# Nanobody design against a QdtA cupin domain protein

The target was the sugar 3,4-ketoisomerase QdtA cupin domain-containing protein from Hymenobacter.

Target sequence: MSMFINHESVQGKFEVIDSFAIPRRKEFYLIGLITEGLIQEGWHAHIPLNGSLTLAVKIERVEYVLKAQQEYPVLVIAAQDEELDLLLSLSVGSEQVIISTEGAE

Starting nanobody, numbered sequentially along the chain: QVQLQESGGGLVQPGGSLRLSCAASGFTSAIPLLRWYRQAPGEEREFVAFIIVFNGKTNYADSVKGRFTISRDNGKNTLYLQMNSLKPEDTAVYFCVANVGIGVESWGQGTQVTVSS

The predicted pose of the binder on its target:
Amino acid sequence: MSMFINHESVQGKFEVIDSFAIPRRKEFYLIGLITEGLIQEGWHAHIPLNGSLTLAVKIERVEYVLKAQQEYPVLVIAAQDEELDLLLSLSVGSEQVIISTEGAE
Amino acid sequence: QVQLQESGGGLVQPGGSLRLSCAASGFTSAIPLLRWYRQAPGEEREFVAFIIVFNGKTNYADSVKGRFTISRDNGKNTLYLQMNSLKPEDTAVYFCVANVGIGVESWGQGTQVTVSS
Repeated sequence: MSMFINHESVQGKFEVIDSFAIPRRKEFYLIGLITEGLIQEGWHAHIPLNGSLTLAVKIERVEYVLKAQQEYPVLVIAAQDEELDLLLSLSVGSEQVIISTEGAE
Repeated sequence: QVQLQESGGGLVQPGGSLRLSCAASGFTSAIPLLRWYRQAPGEEREFVAFIIVFNGKTNYADSVKGRFTISRDNGKNTLYLQMNSLKPEDTAVYFCVANVGIGVESWGQGTQVTVSS
């Protein structure tokens, strides 16, 4: 029986509540909840596109916002203007996003 | 690795038209965002147009709106730029750009477009 030598890419799951962009900062924001495991700066979020396809985005940093006495993690993603339009067109919300240490292949 | 090959550049008189093509190969996943950029001598690269593959949404730089049309061939993974009513200021090297992720992009080598006044 071989020992568990799992790649450690998948580290958590993040349920997105809302998303938005601040174009002048070249940043896209995912507001949500950690539903499994961990999130960390420098890791990647895998946003569903359609079917089984995903878009990997690097987590530039994690911020927290306070709303109605509850703290919400916010994944911050750096993106150029055209990439912000792509991200906004995905209408990310009420979705589970896989968090991993690895990005797009 | 994604590889991009532009073609269709050349010399054209003001008011003329050209159609640029960009063939994409070497990819293993969908390419969600395809773009055209251009660079004139001594200037920084300038955004021209993009198309979002999964929904077909397009956008253009103000300087080319109404004159240029970005499109793609669903079956051939080929990106196009139809350029009408060309002006001397459209003279530049035109680059095809493919995003396989946010901040992860491949650039073609470019094709020269020259509009002589």

All structures and binding effects described here were computed, not measured.

## The CDR2 face and its neighbours

The first step made Phe54Ala in the binder's CDR2, where the ring had rested on target Leu86, Ser89 and Leu90. Predicted binding dropped sharply with this mutation, and the variant could not be placed reliably on the target. Alanine probably left these helical leucines uncovered without offering a contact in exchange.

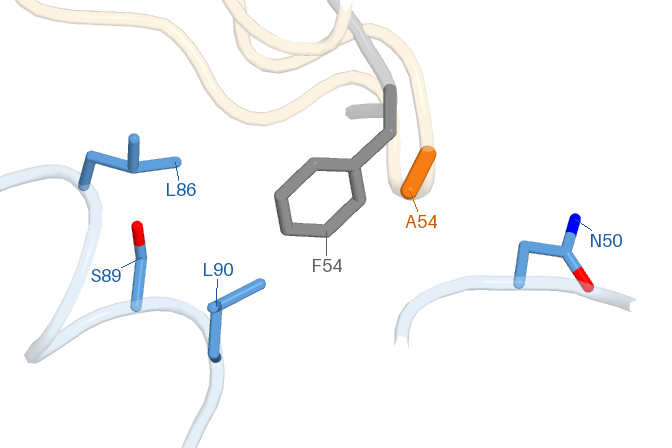
Phe54Ala, with the old side chain in gray, the new one in orange, and target Asn50, Leu86, Ser89 and Leu90 in blue. Dashes in these pictures mark polar contacts in a single prediction; a bond that most other predictions lack is treated as absent in the text.

Phe50Ile changed another CDR2 ring, which had lain against target Glu82 and Asp85. After this mutation, the binder was expected to bind far more loosely, and no dependable complex emerged. A flat ring can cover the carbon portions of acidic side chains, which the shorter, branched isoleucine may have done poorly.

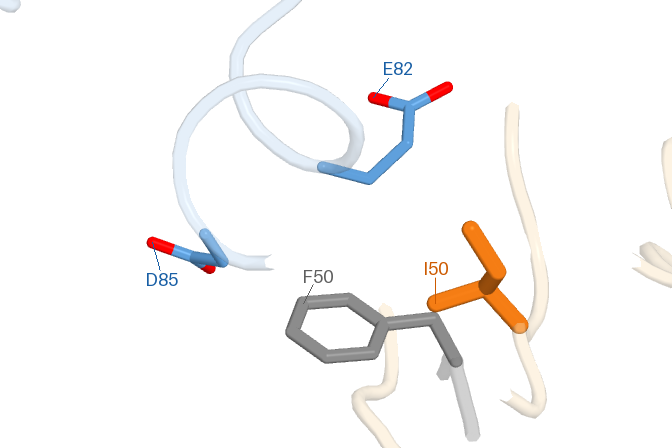
Phe50Ile beside target Glu82 and Asp85.

The next step paired Leu33Asn in CDR1 with Ile102Tyr in CDR3. Leu33 had touched target Glu82 and Glu83, while Ile102 had sat among target Leu55, Val57, Ala79, Glu83 and Leu87. Set against the best design so far, still the starting sequence, the variant was a much weaker predicted binder, with no clear binding geometry. Asparagine may have given up nonpolar packing, or tyrosine may have overfilled a mostly hydrophobic pocket, but their effects could not be separated.

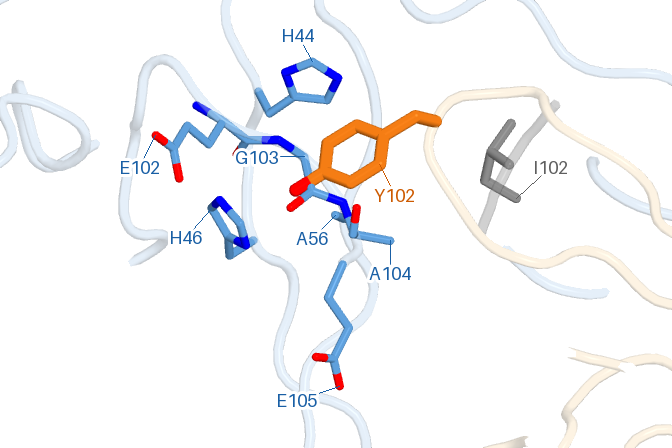
Ile102Tyr laid onto the earlier design's pose, with target His44, His46, Ala56 and the target's Glu102 to Glu105 stretch.

Ile52Val and Asn59Tyr came together in CDR2, where Ile52 had leaned on target Leu86 and Asn59 had only grazed target Asp85. The pair lowered computed binding greatly and left the binder's placement uncertain. Valine, a carbon shorter, may have fallen short of the leucine, or tyrosine may have crowded the helix.

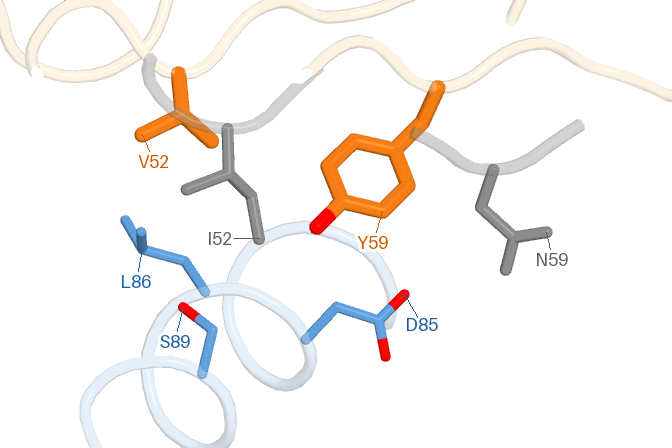
Ile52Val and Asn59Tyr with target Asp85, Leu86 and Ser89.

## Along the helix from target Glu82 to Leu90

Leu33Trp put a large ring where the binder's leucine had met target Glu82 and Glu83. Given this mutation alone, modelled binding fell steeply, and no trustworthy complex was found. The space beside the glutamates seemed to suit the size and nonpolar shape of leucine, with little room for an indole.

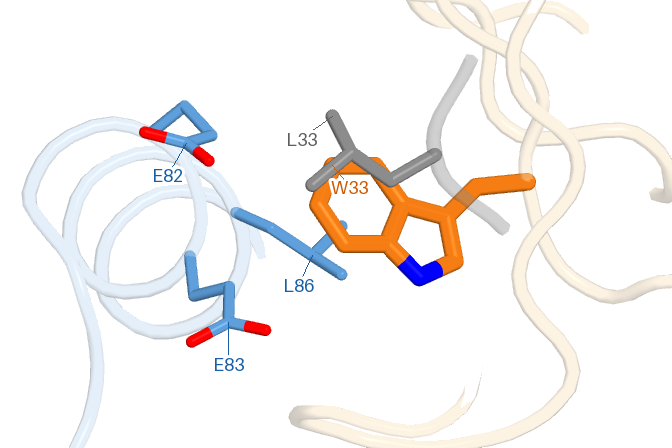
Leu33Trp with target Glu82, Glu83 and Leu86.

Another step combined Phe50Ile with Val100Leu in CDR3. Phe50 had covered target Glu82 and Asp85, and Val100 had made only glancing contact with target Leu55 and Ala104. Afterwards the binder was predicted to bind much more loosely, without a settled position on the target. Phe50Ile had done similar damage alone, so the lost ring could account for the result, and little was learned about Val100Leu.

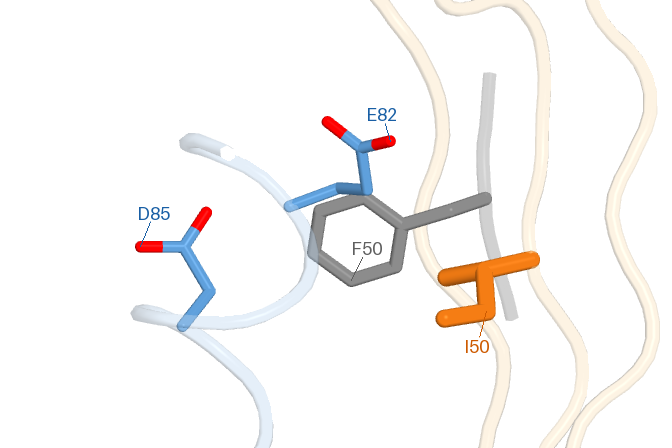
Phe50Ile, from the double mutant, with target Glu82 and Asp85.

Arg35Glu in CDR1 was tried with Asn55Arg in CDR2. Arg35 had lain against target Glu82, forming a salt bridge with it and a hydrogen bond to target Gln80, while Asn55 had just brushed target Ser89. This variant was computed to be a far weaker binder than the best design so far, and its contacts could not be assigned. Reversing the charge probably turned attraction to Glu82 into repulsion, though the long arginine at binder position 55 may have contributed.

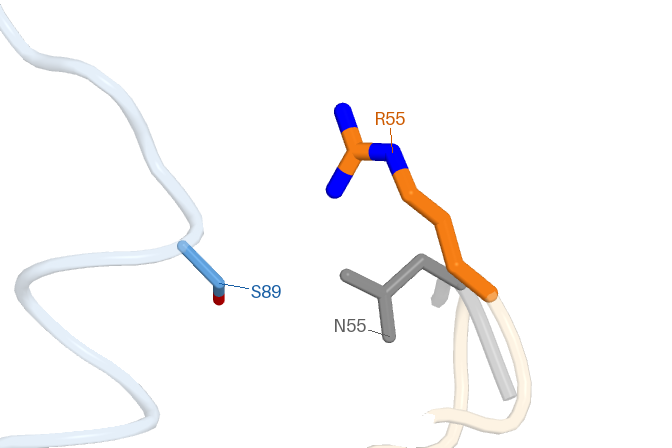
Asn55Arg laid onto the earlier design's pose, near target Ser89.

Phe54Leu put an aliphatic side chain in place of the binder ring that touched target Leu86, Ser89 and Leu90. Here the mutation lowered predicted binding, though less severely than alanine had. No reliable arrangement of the chains emerged. Leucine may have kept some hydrophobic contact without matching the ring's fit.

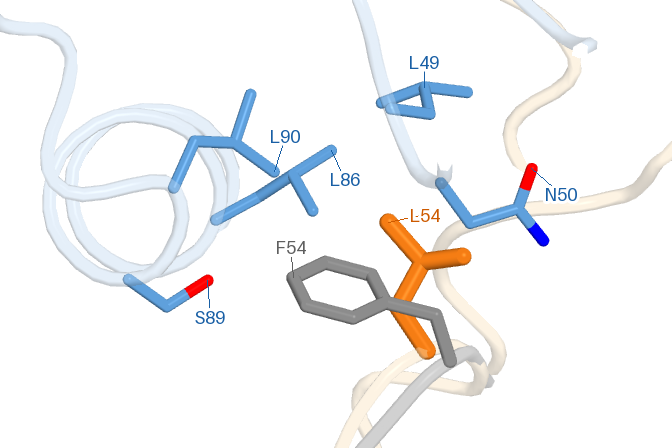
Phe54Leu with target Leu49, Asn50, Leu86, Ser89 and Leu90.

Leu33Arg was then paired with Glu105Gly in CDR3. Binder Leu33 had rested on target Glu82 and Glu83, and binder Glu105 had held its negative charge close to that of Glu83. Expected binding dropped heavily, and the complex was poorly defined. Both mutations suited an acidic surface in terms of charge, so the cost perhaps came from arginine's fit in a snug site or from the flexibility of glycine.

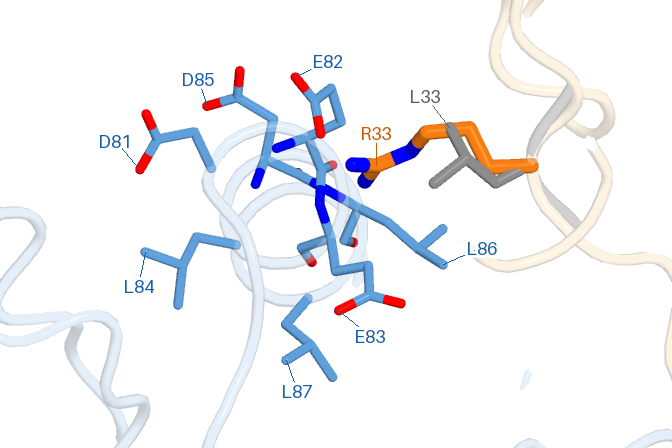
Leu33Arg laid onto the earlier design's pose, with target residues Asp81 through Leu87.

## CDR1 and CDR3 around target Leu55, Glu83 and Leu86

Pro32Val altered a CDR1 residue that had sat against target Leu86. After this mutation, the binder was predicted to bind more tightly, and the variant became the best design so far. Val32 touched the same leucine, so the contacts did not explain the gain. Removing proline's backbone constraint may have let the loop settle better while keeping a small nonpolar side chain there.

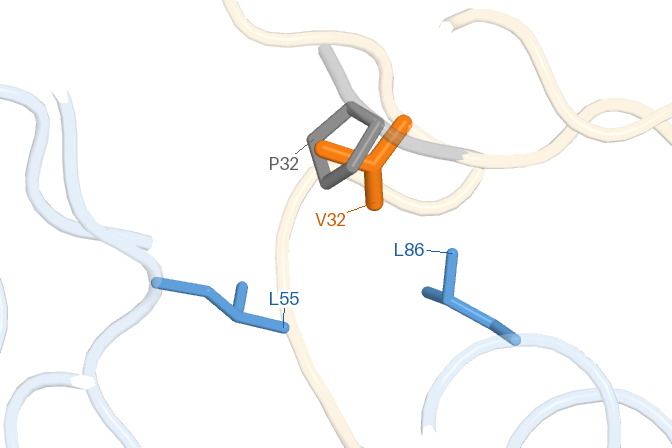
Pro32Val with target Leu55 and Leu86.

With Val32 carried forward, the next step made Phe54Leu and Gly103Asp. Phe54 had covered target Leu86, Ser89 and Leu90, and the backbone of binder Gly103 had hydrogen-bonded to target Glu83. Compared with the best design so far, this was a far weaker binder in the prediction, with no convincing placement. Phe54Leu had already been unfavorable alone. Aspartate plausibly added to the cost by bringing negative charge to Glu83 or by straining the loop.

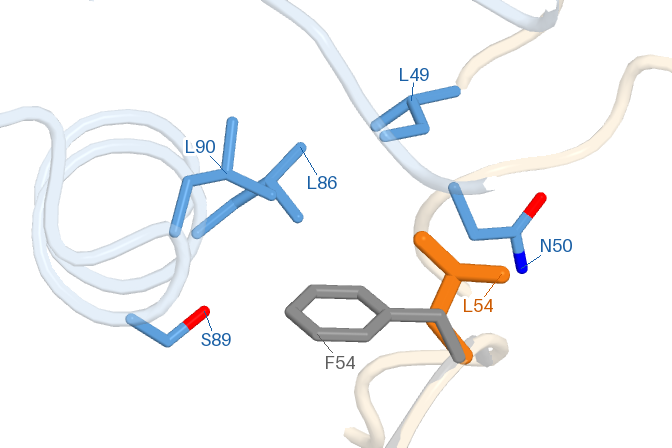
Phe54Leu laid onto the earlier design's pose, with target Leu49, Asn50, Leu86, Ser89 and Leu90.

Glu105Thr put a small, neutral side chain where the binder's glutamate had approached target Glu83. The mutation raised computed binding and was kept alongside Val32. Thr105 made only marginal contact with Glu83, and binder Leu33 no longer rested on that residue. The benefit therefore probably came from relieving repulsion between like charges.

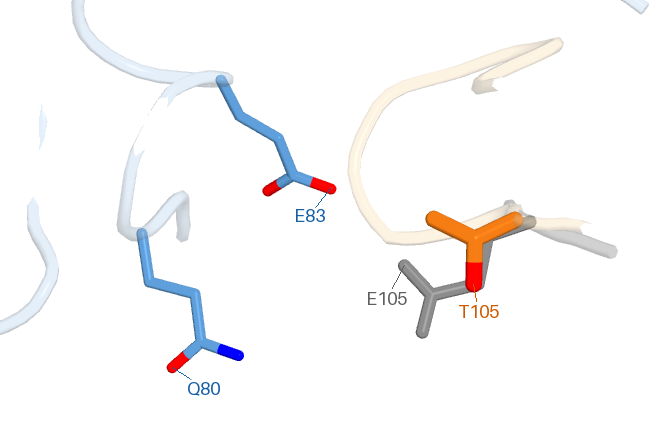
Glu105Thr with target Gln80 and Glu83.

Leu33His changed the CDR1 leucine, which now lay against target Glu82 alone. Predicted binding fell sharply, and the model gave no dependable set of contacts. The rigid, polar ring seemed a poor substitute for an aliphatic side chain, in keeping with the losses in variants carrying asparagine, tryptophan or arginine here.

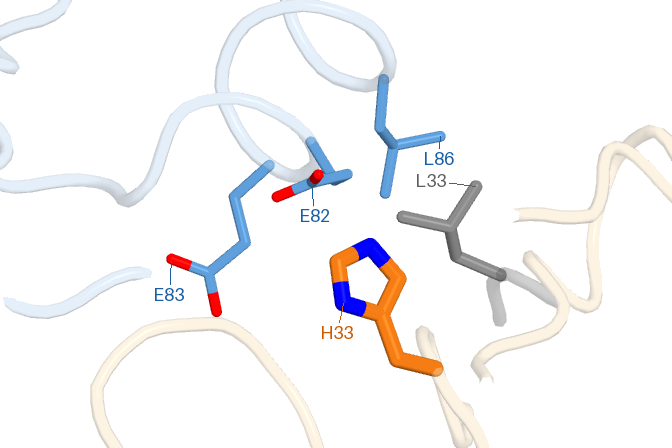
Leu33His with target Glu82, Glu83 and Leu86.

Gly101Ser added a side chain to a CDR3 residue that had only skimmed target Leu55 and Glu83. Afterwards the binder was expected to bind about as before, and the mutation was not kept. Ser101 touched target Met1 and hydrogen-bonded to the backbone of target Ala56, while binder Val32 gained contact with target Leu55. These additions brought no clear benefit, perhaps because stripping water from the polar groups offset them.

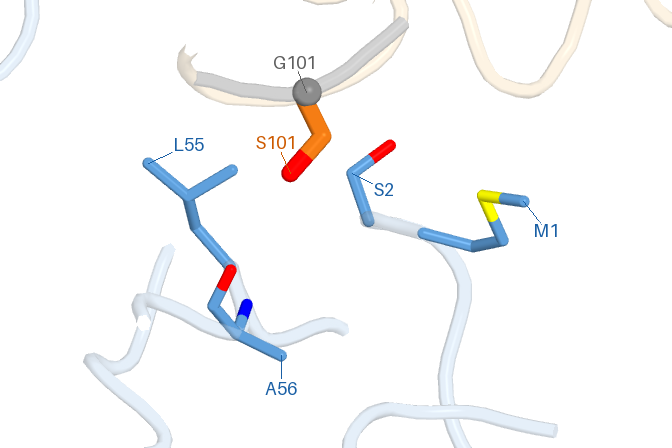
Gly101Ser with target Met1, Ser2, Leu55 and Ala56.

## The CDR2 tip between target Leu49 and the helix

Phe54Ile was combined with Gly101Thr. In the best design so far, Phe54 reached target Leu49 as well as Leu86, Ser89 and Leu90, and Gly101 lightly touched target Leu55 and Glu83. Against that design, the variant was a weaker predicted binder. Ile54 retained only Leu49, Thr101 hydrogen-bonded to the backbone of target Ala56, and binder Asn55 gained a hydrogen bond to target Ser89. Isoleucine may have fitted this site poorly, but a cost from threonine could not be excluded.

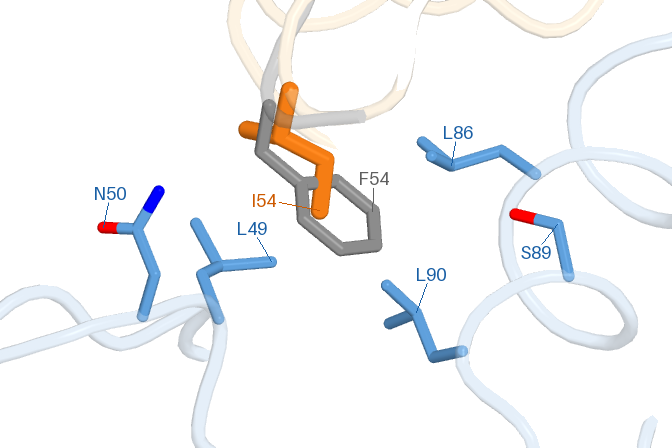
Phe54Ile with target Leu49, Asn50, Leu86, Ser89 and Leu90.

Phe54Ile was next paired with Thr105Glu. The ring had spanned target Leu49, Leu86, Ser89 and Leu90, and Thr105 had scarcely reached target Glu83. Together the mutations lowered modelled binding. Ile54 met Leu49 and Leu90, and binder Glu105 again sat near the like charge of Glu83. Binder Val32, Leu33 and Ile102 picked up contacts with target Leu55, Glu83 and Val57, respectively. Since the step undid an earlier gain, renewed repulsion was a likely contributor, leaving isoleucine's share unclear.

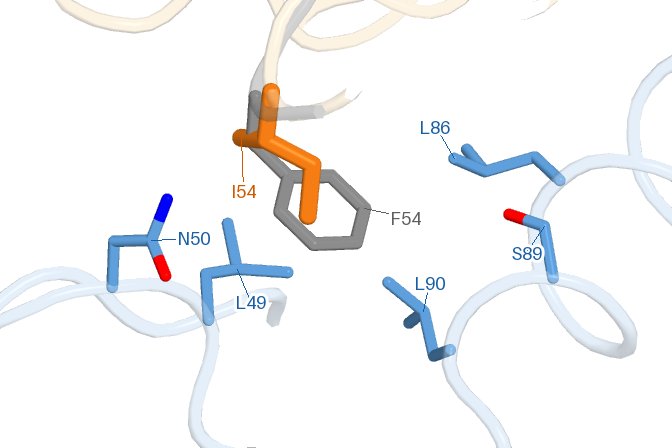
Phe54Ile, from the variant with Thr105Glu, among target Leu49, Asn50, Leu86, Ser89 and Leu90.

Phe54Val came with Thr58Ile, also in CDR2. Phe54 had lain across target Leu49, Leu86, Ser89 and Leu90, whereas Thr58 had made no lasting contact with the target. Predicted binding rose, and both mutations were kept. Val54 rested on the strand residues Leu49 and Asn50 of the target, binder Asn55 gained a hydrogen bond to target Ser89, and Ile58 had no consistent partner there. Valine may have fitted the strand well, or Ile58 may have steadied CDR2 indirectly, but neither was tested alone. The Ser89 bond had also appeared in a less favored variant, so it was not a sufficient explanation.

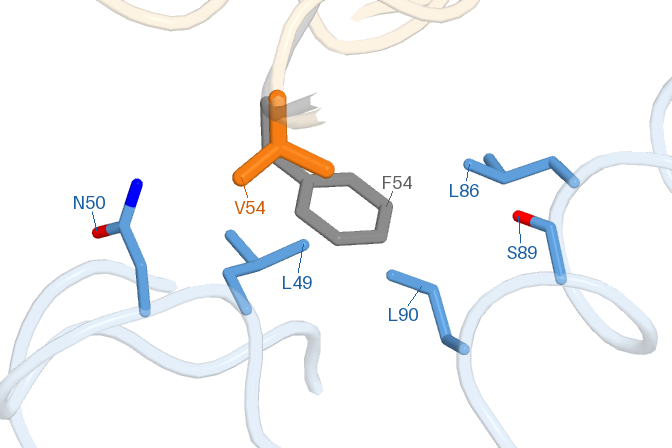
Phe54Val with target Leu49, Asn50, Leu86, Ser89 and Leu90.

## The whole interface

The best design overall carried Pro32Val, Phe54Val, Thr58Ile and Glu105Thr. It was predicted to bind far better than the starting nanobody, and its interface was modelled with confidence.

Final sequence: QVQLQESGGGLVQPGGSLRLSCAASGFTSAIVLLRWYRQAPGEEREFVAFIIVVNGKINYADSVKGRFTISRDNGKNTLYLQMNSLKPEDTAVYFCVANVGIGVTSWGQGTQVTVSS

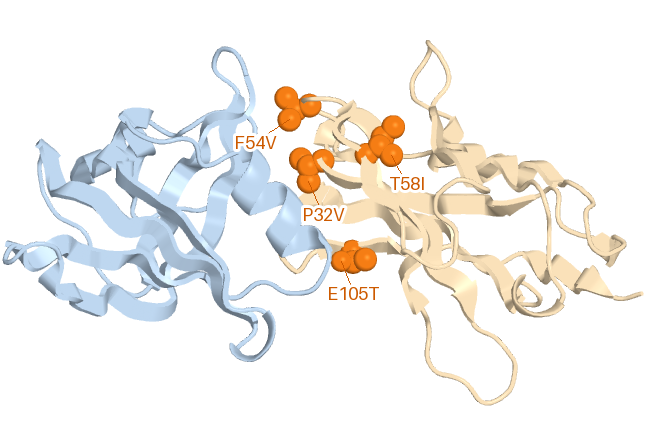
The final complex, with the target in pale blue, the binder in pale orange and the side chains that differ from the start as orange spheres.

The predictions favored a binder that matched both the acidic and the hydrophobic parts of the target's helix. Target Glu82 took a salt bridge from binder Arg35 and a hydrogen bond from Tyr37, with the binder's Leu33, Phe47 and Phe50 around it. Target Glu83 accepted hydrogen bonds from binder Asn99 and the Gly103 backbone. Single mutations supported leucine at binder position 33, an aromatic ring at 50 and neutral threonine over glutamate at 105. Support for a positive charge at 35 and glycine at 103 came only from paired mutations.

On the hydrophobic side, the favored design placed compact aliphatic side chains: Val32 and Ile52 on target Leu86, and Ile102 among target Leu55, Ala79, Glu83 and Leu87. Binder position 54 followed no simple size rule, since phenylalanine outranked alanine and leucine, yet valine together with Ile58 outranked phenylalanine. The predictions disfavored variants with acidic residues facing target Glu82 or Glu83, bulky or polar replacements for binder Leu33, or loss of the Phe50 ring, and they gave no clear reward for an extra hydrogen bond from binder position 101.